Side-chain replacements in a minibinder against hemerythrin

The target is hemerythrin: MPFDFKWKEEYSMHVQEIDQQHKKMIGMISDLFDSINKKDTKEKLGGILDELIKYAGYHFATEEKYFVLFNYENTEEHINEHHKFTAKVLDLQKKYLNHEIEISFELIDFLEDWLLYHLLESDKKYIKCFTEHGLK

The starting minibinder is: SKEVEKYLKILEDLGEELKKLNAAPDVYEVFIKYDDGEITLEEVVDELRKIRDSAPPPPTEEDAKFNREETNYLFRRFAKYVRRKNQ

A model of the two together, with the target as the first chain:
């Protein structure tokens, strides 16, 4: 585990399903970091990135489902954040598959920064809405 | 905070020296010790100076690029971590 990027209780949204998904994403980023350090093949690095992108989409769909069900007031802003991240990582994946970039520590830094921002700045805003509608 | 920023400035300078050396795994281990509470920020600086004084240069240009990128990442993450921990 990178020293800066491990699960901490301050990251909890107090919703078990969401916390489990966040923990999974943290673990996938750690796996990518470890794979870079092992100097694994381009195919293995690309596969980990692909699984991370797919899991992020699954996770965003979970959050967005609840935004709609509960008529969350900041839905539009939050979905826009998800779209920006998704567009960015898909563009990087395309460039990687076209041999225009390498998977490196810069990508890890971006992923870690984005996820921590998302957890601590954006996701915290929906805690009251989700818990008041009965999520635990 | 002023004391923390003093150490972070020293660490920035050490990072510029260490990225020229084959030292990234040793740097990582020092930062882990700080994260685990085993050493203080002052001791981090002391350990990194020892590594700087003993580490060899990278054996190839490819290794130099890899070490430089990892070292830059490690120091950037560590500075962010230290600032967040001391807020």
């Amino acid at each position: 585990m990178p020293f800066d990027f491990k699960w901490k209780e301050e990251y909890s949204m107090h919703v078990q399903e969401i916390d489990q998904q966040h923990k999974k994403m943290i673990g996938m980023i750690s796996d990518l970091f470890d794979s870079i350090n092992k100097k694994d093949t381009k195919e293995k690095l690309g596969g980990i990135l692909d699984e991370l992108i797919k899991y992020a989409g699954y996770h965003f769909a979970t959050e967005e489902k609840y935004f709609v069900l509960f008529n969350y007031e900041n839905t539009e802003e939050h979905i826009n954040e998800h779209h920006k991240f998704t567009a960015k990582v898909l563009d990087l994946q395309k460039k990687y598959l076209n041999h225009e970039i390498e998977i490196s520590f810069e990508l890890i830094d971006f992923l870690e920064d984005w996820l921590l921002y998302h957890l601590l700045e954006s996701d915290k805003k929906y805690i009251k809405c989700f818990t008041e509608h009965g999520l635990k | 905070s002023k004391e923390v920023e003093k150490y972070l400035k020293i660490l920035e300078d050490l990072g510029e020296e260490l990225k020229k050396l084959n030292a990234a795994p040793d740097v990582y281990e020092v930062f882990i010790k700080y994260d685990d509470g085993e050493i203080t920020l002052e001791e981090v600086v002391d350990e990194l100076r020892k590594i700087r004084d003993s580490a060899p240069p990278p054996p190839t240009e490819e290794d130099a690029k890899f070490n430089r990128e990892e070292t830059n990442y490690l120091f950037r993450r560590f500075a962010k971590y230290v600032r967040r921990k001391n807020q």

Every structure and binding effect here comes from computation, not measurement.

The first variant is R76H+R77F, in the binder's fourth helix. R76 forms a salt bridge with target D109, while R77 bridges to target D4, D109, E112 and D113 and packs against F3. Swap in this pair and the binder ends up much weaker in the prediction. No reliable pose emerges, probably because this acidic patch loses two positive partners.

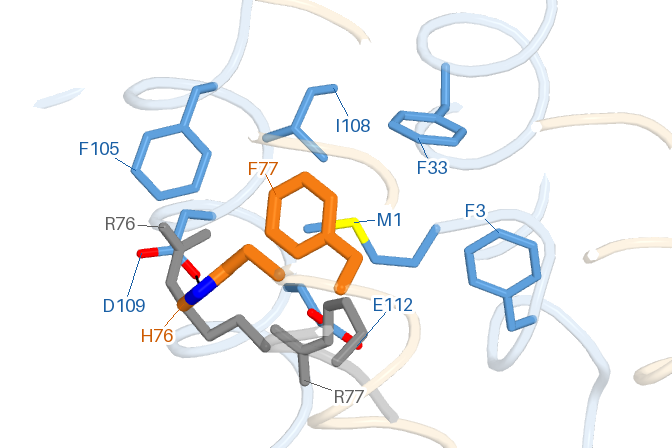
R76H+R77F near target F3, D109 and E112, with old side chains gray, new ones orange and target residues blue. These views use one predicted model apiece and draw its polar contacts as dashes; only those that persist from model to model count as bonds in the text.

Next is E69S+E70Q, in the same helix. E69 grazes target S104 and F105, and E70 hydrogen-bonds to target N37 and rests against F105. The prediction flags a possible affinity gain, and this becomes the working design. S69 still grazes F105 and Q70 keeps both contacts, so the benefit may come from shedding two negative charges near an acidic surface.

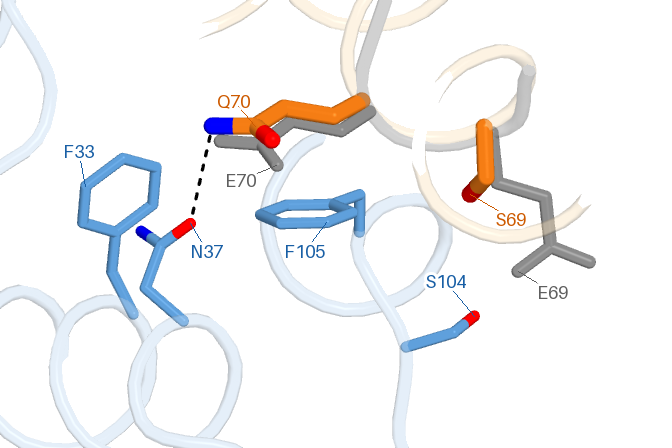
E69S+E70Q with target N37, S104 and F105.

Y73R+R76I removes the bridge from R76 to target D109, along with a tyrosine that lies against target F33, F105, I108 and D109 and hydrogen-bonds to E112. Against the working design, it is predicted to be far weaker. There is no trustworthy pose, but arginine plausibly makes a poor substitute for a ring among hydrophobic residues.

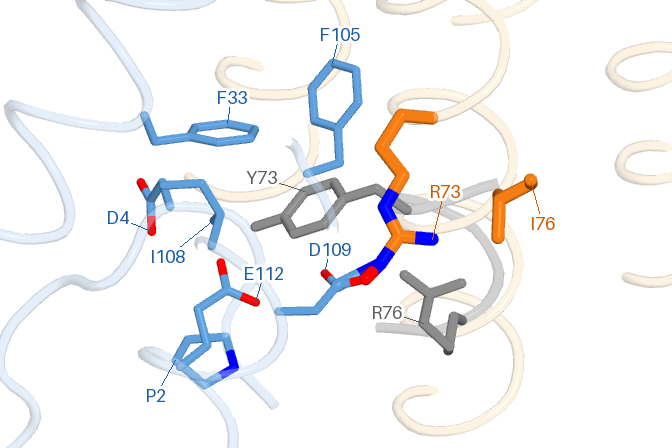
Y73R+R76I with target F33, F105, I108 and D109.

F31I+R76S pairs another replacement of the D109 partner with one in the second helix, where F31 packs against target F3. Owing to these two, the modelled complex weakens. I31 still touches F3 and S76 hydrogen-bonds to D109, but binder L74 loses contact with F3. Looser packing or the missing charge could be responsible.

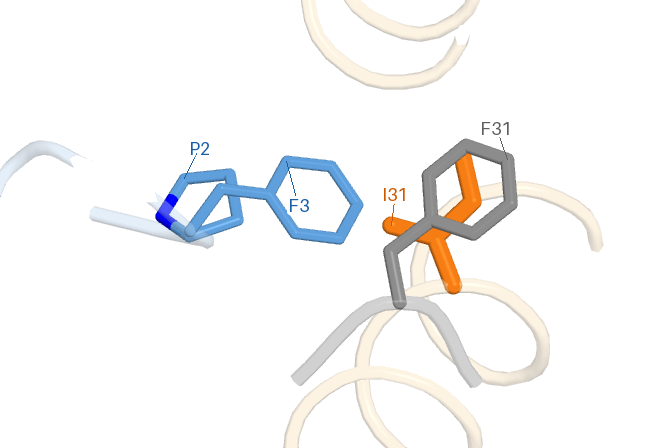
F31I beside target P2 and F3.

Y81W+R84E lies late in the fourth helix, where Y81 sits against target F3 and D4 and R84 just brushes target L116. The binder bearing it is predicted to engage the target far less tightly than the working design does. W81 keeps both contacts and E84 makes no lasting ones, while binder R77 loses its bridge to D4 and binder K80 its bridge to D109. Added bulk or reversed charge may disturb these neighbors.

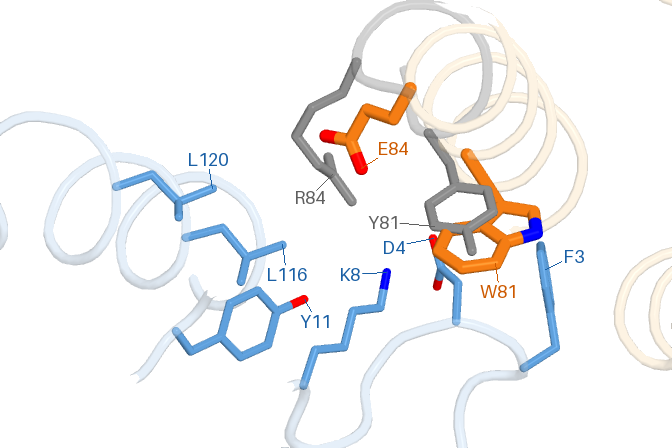
Y81W+R84E with target F3, D4 and L116.

D35E lengthens a second-helix side chain that forms a salt bridge with target K8. In the model, the change seems to hurt badly. E35 gives up K8, hydrogen-bonds to the backbone of target F3 and D4, and brings its charge near D4. The extra methylene apparently suits the K8 pairing poorly, and other contacts along the target's N-terminal loop rearrange.

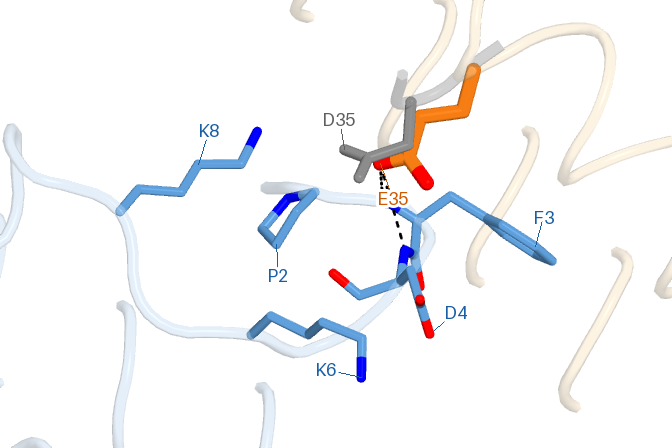
D35E among target F3, D4 and K8.

F78Y adds a hydroxyl to a fourth-helix ring that packs against target F3. Swap it in and you get a much weaker predicted binder. Y78 still meets F3, but binder R77 loses its bridges to target D4 and D109. Perhaps this hydrophobic cluster cannot accommodate the polar group without shifting.

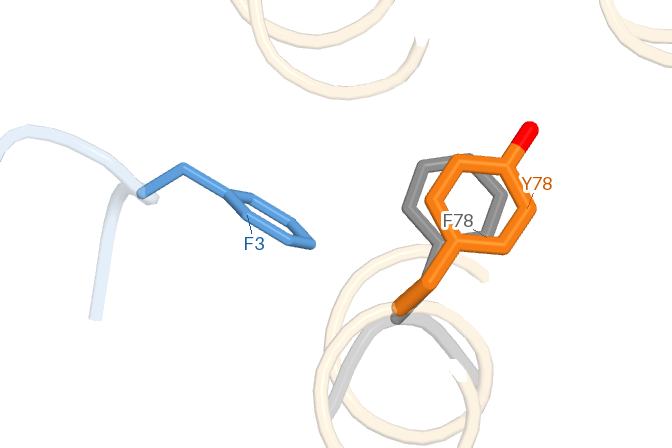
F78Y next to target F3.

R77K shortens the side chain that bridges to target D4, D109, E112 and D113 and hydrogen-bonds to the D109 backbone. The computed flag here is a possible large affinity loss. K77 keeps three bridges but loses D4 and the backbone bond. Charge alone looks insufficient, likely because arginine's broad guanidinium group can serve more partners at once.

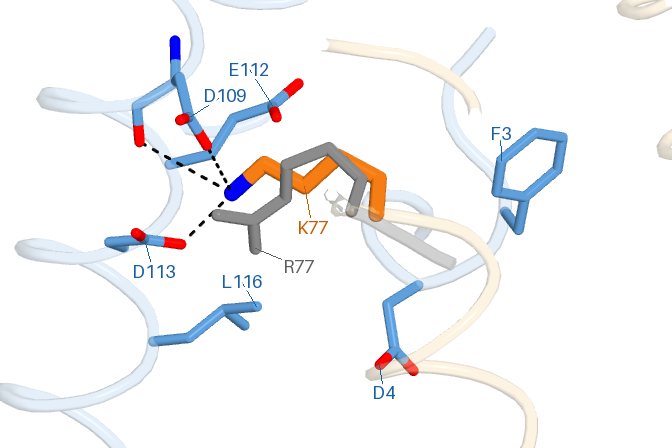
R77K with target D4, D109, E112 and D113.

D35N+Y73L neutralizes the partner of target K8 and replaces the ring lying against target F33, F105 and I108. Compared with the working design, it comes out far weaker in the prediction, with no dependable pose. Leucine is hydrophobic but lacks tyrosine's flat face and its hydroxyl for target E112, though the lost charge at 35 may matter too.

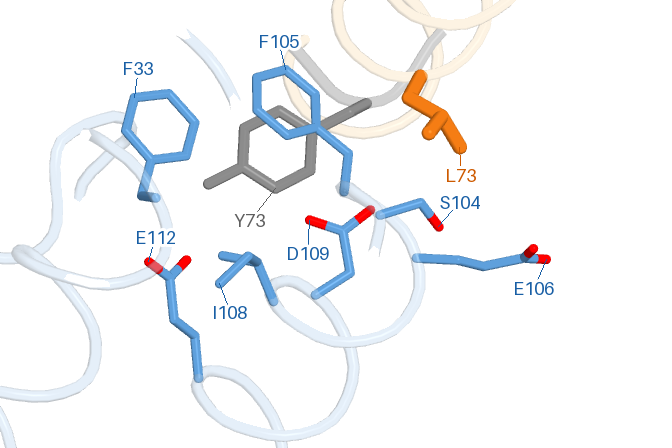
Y73L with target F33, F105, I108 and E112.

F31Q+F78L replaces two phenylalanines that contact target F3 from different helices. With both changed, the predicted complex weakens sharply. No convincing pose remains, which suggests that a polar amide and a smaller aliphatic group together make a poor cradle for F3.

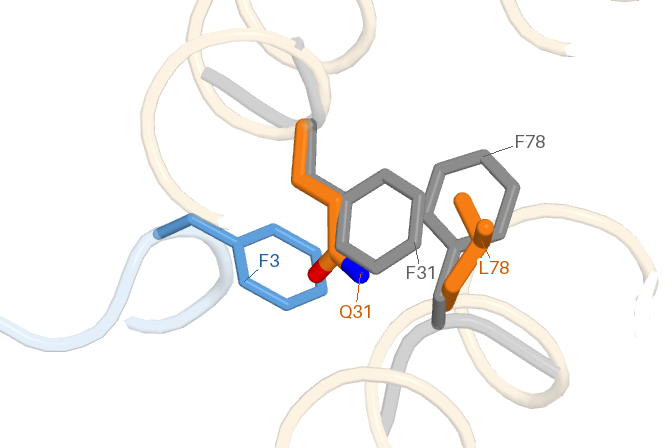
F31Q+F78L near target F3, with the variant laid onto the earlier design's pose.

F66E is early in the fourth helix, where F66 packs against target I36, K39 and F105. The binder carrying it is expected to hold the target far less tightly than the working design does. The model settles on no clear pose. Despite the nearby lysine, a carboxylate is presumably costly to bury against I36 and F105.

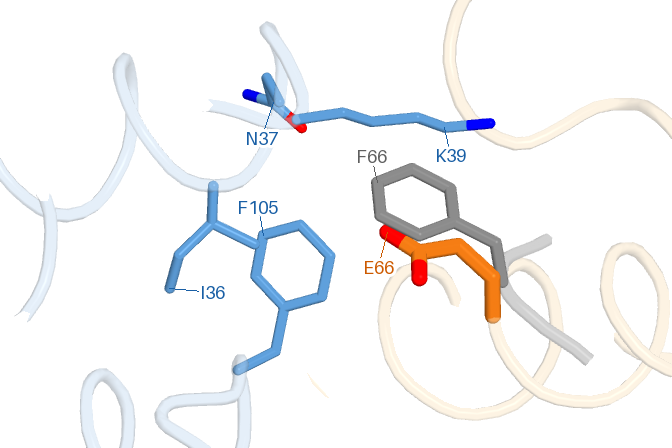
F66E with target I36, K39 and F105.

Y28W+Y73W enlarges two rings. Y28, in the second helix, hydrogen-bonds to the target M1 backbone and touches F3 and F33, while Y73 covers target F33, F105 and I108 and bonds to E112. This change seems to hurt predicted binding a great deal. W28 loses the backbone bond, W73 leaves I108 and bonds to D109 instead of E112, and binder R77 loses two bridges. The larger rings may crowd the site.

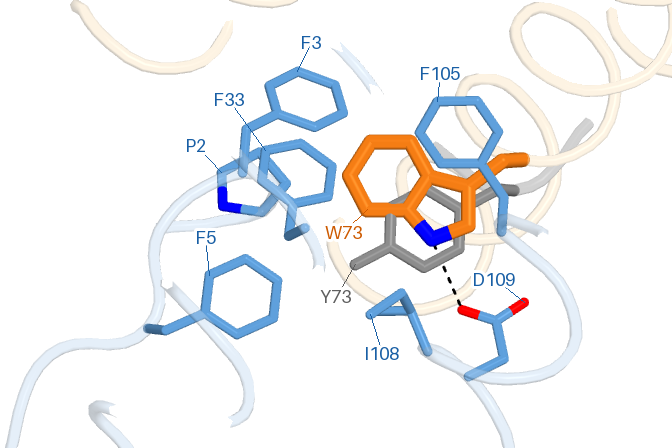
Y73W with target F3, F33, F105, I108 and D109.

D63E+R76K preserves both charges. D63, in the fourth helix, pairs with target K39, and R76 with target D109. Put these in and the binder ends up much weaker by prediction. E63 keeps its bridge, but K76 finds no steady partner, the pose shifts, and binder F66 comes off target I36 and F105. Side-chain reach probably matters at one or both positions.

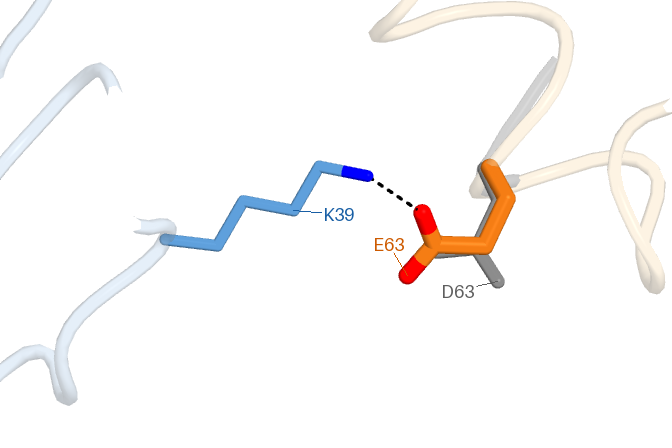
D63E near target K39, with the old binder laid onto the new pose.

Y28R replaces the tyrosine that bonds to the target M1 backbone and packs against F3 and F33. The model flags a possible gain in affinity, so this is now the working design. R28 keeps both packing contacts and bonds to the F3 backbone instead. Target D4 now lies against binder I32 and near binder D35 and D36, and no longer bridges to binder R77. The new backbone bond, or added positive charge near these acids, may outweigh that loss.

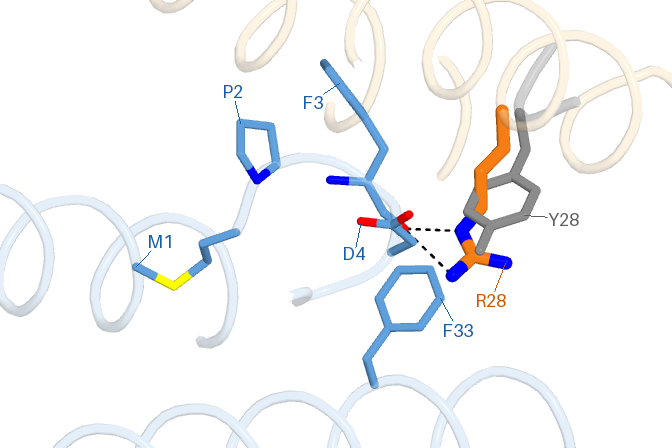
Y28R with target M1, F3, D4 and F33.

Q70L+Y81E changes a glutamine that bonds to target N37 and touches F105, and a tyrosine that now rests on target P2. Versus the working design, the prediction is stronger, and both replacements are carried forward. L70 gives up N37 but packs against target F33 as well as F105, E81 still touches P2, and binder L74 regains target F3. Leucine between two aromatic rings is an appealing explanation, though neither replacement is tested alone.

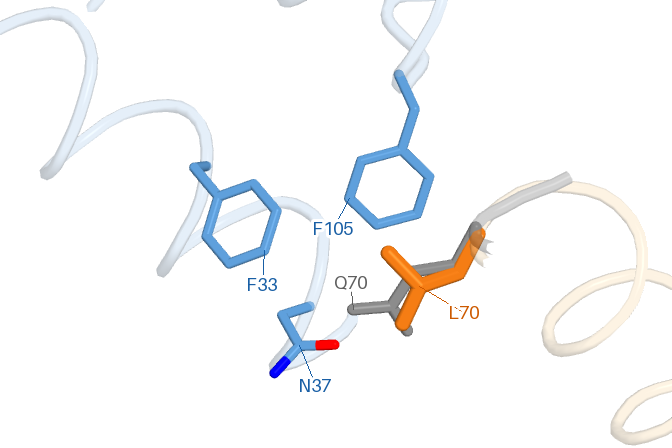
Q70L with target F33, N37 and F105.

R28M+R76L removes two arginines, one bonded to the target F3 backbone and touching F33, the other paired with target D109. Owing to this pair, the computed complex weakens. M28 packs against target P2 and F33 without the backbone bond, and L76 only skims D109. Binder D35 and R77 gain bridges to target K6 and D4, but these apparently do not compensate.

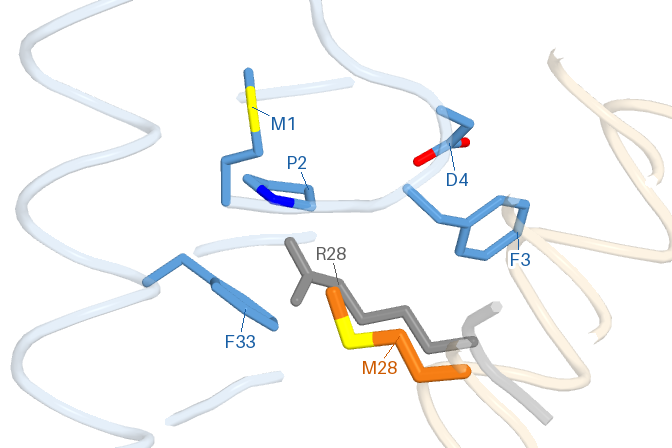
R28M with target P2, F3 and F33.

The best design overall carries Y28R+E69S+E70L+Y81E and is predicted to bind far better than the start, with a confidently modelled interface.

Its sequence is: SKEVEKYLKILEDLGEELKKLNAAPDVREVFIKYDDGEITLEEVVDELRKIRDSAPPPPTEEDAKFNRSLTNYLFRRFAKEVRRKNQ

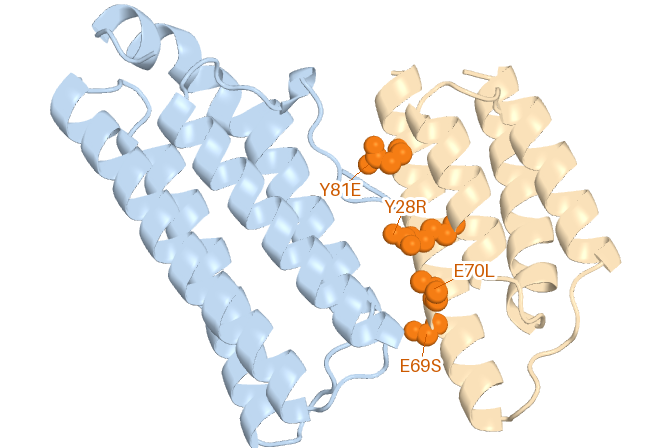
The whole final complex, with the target pale blue, the binder pale orange and side chains that differ from the start as orange spheres.

For this target, the predictions favor two hydrophobic clusters beside a row of positive charges. Binder F31, I32, L74 and F78 surround target F3, while binder F66, L70 and Y73 cover target F105, with the last two also reaching F33. Keep phenylalanine at 66 and 78. Tyrosine at 73 and phenylalanine at 31 also look preferable, although their alternatives appear only in pairs.

Binder R76, R77 and K80 answer the target's acidic D109, E112 and D113. Position 77 favors arginine even over lysine, and every variant lacking R76 scores as a predicted loss, though always with a second replacement. At the edges, the predictions favor arginine at 28 for the target's N-terminal backbone, aspartate at 35 for target K8, an acid at 63 for target K39, and neutral residues at 69 and 70. Avoid burying charge in the hydrophobic clusters, enlarging the contacting rings, or assuming that side chains of the same charge are interchangeable.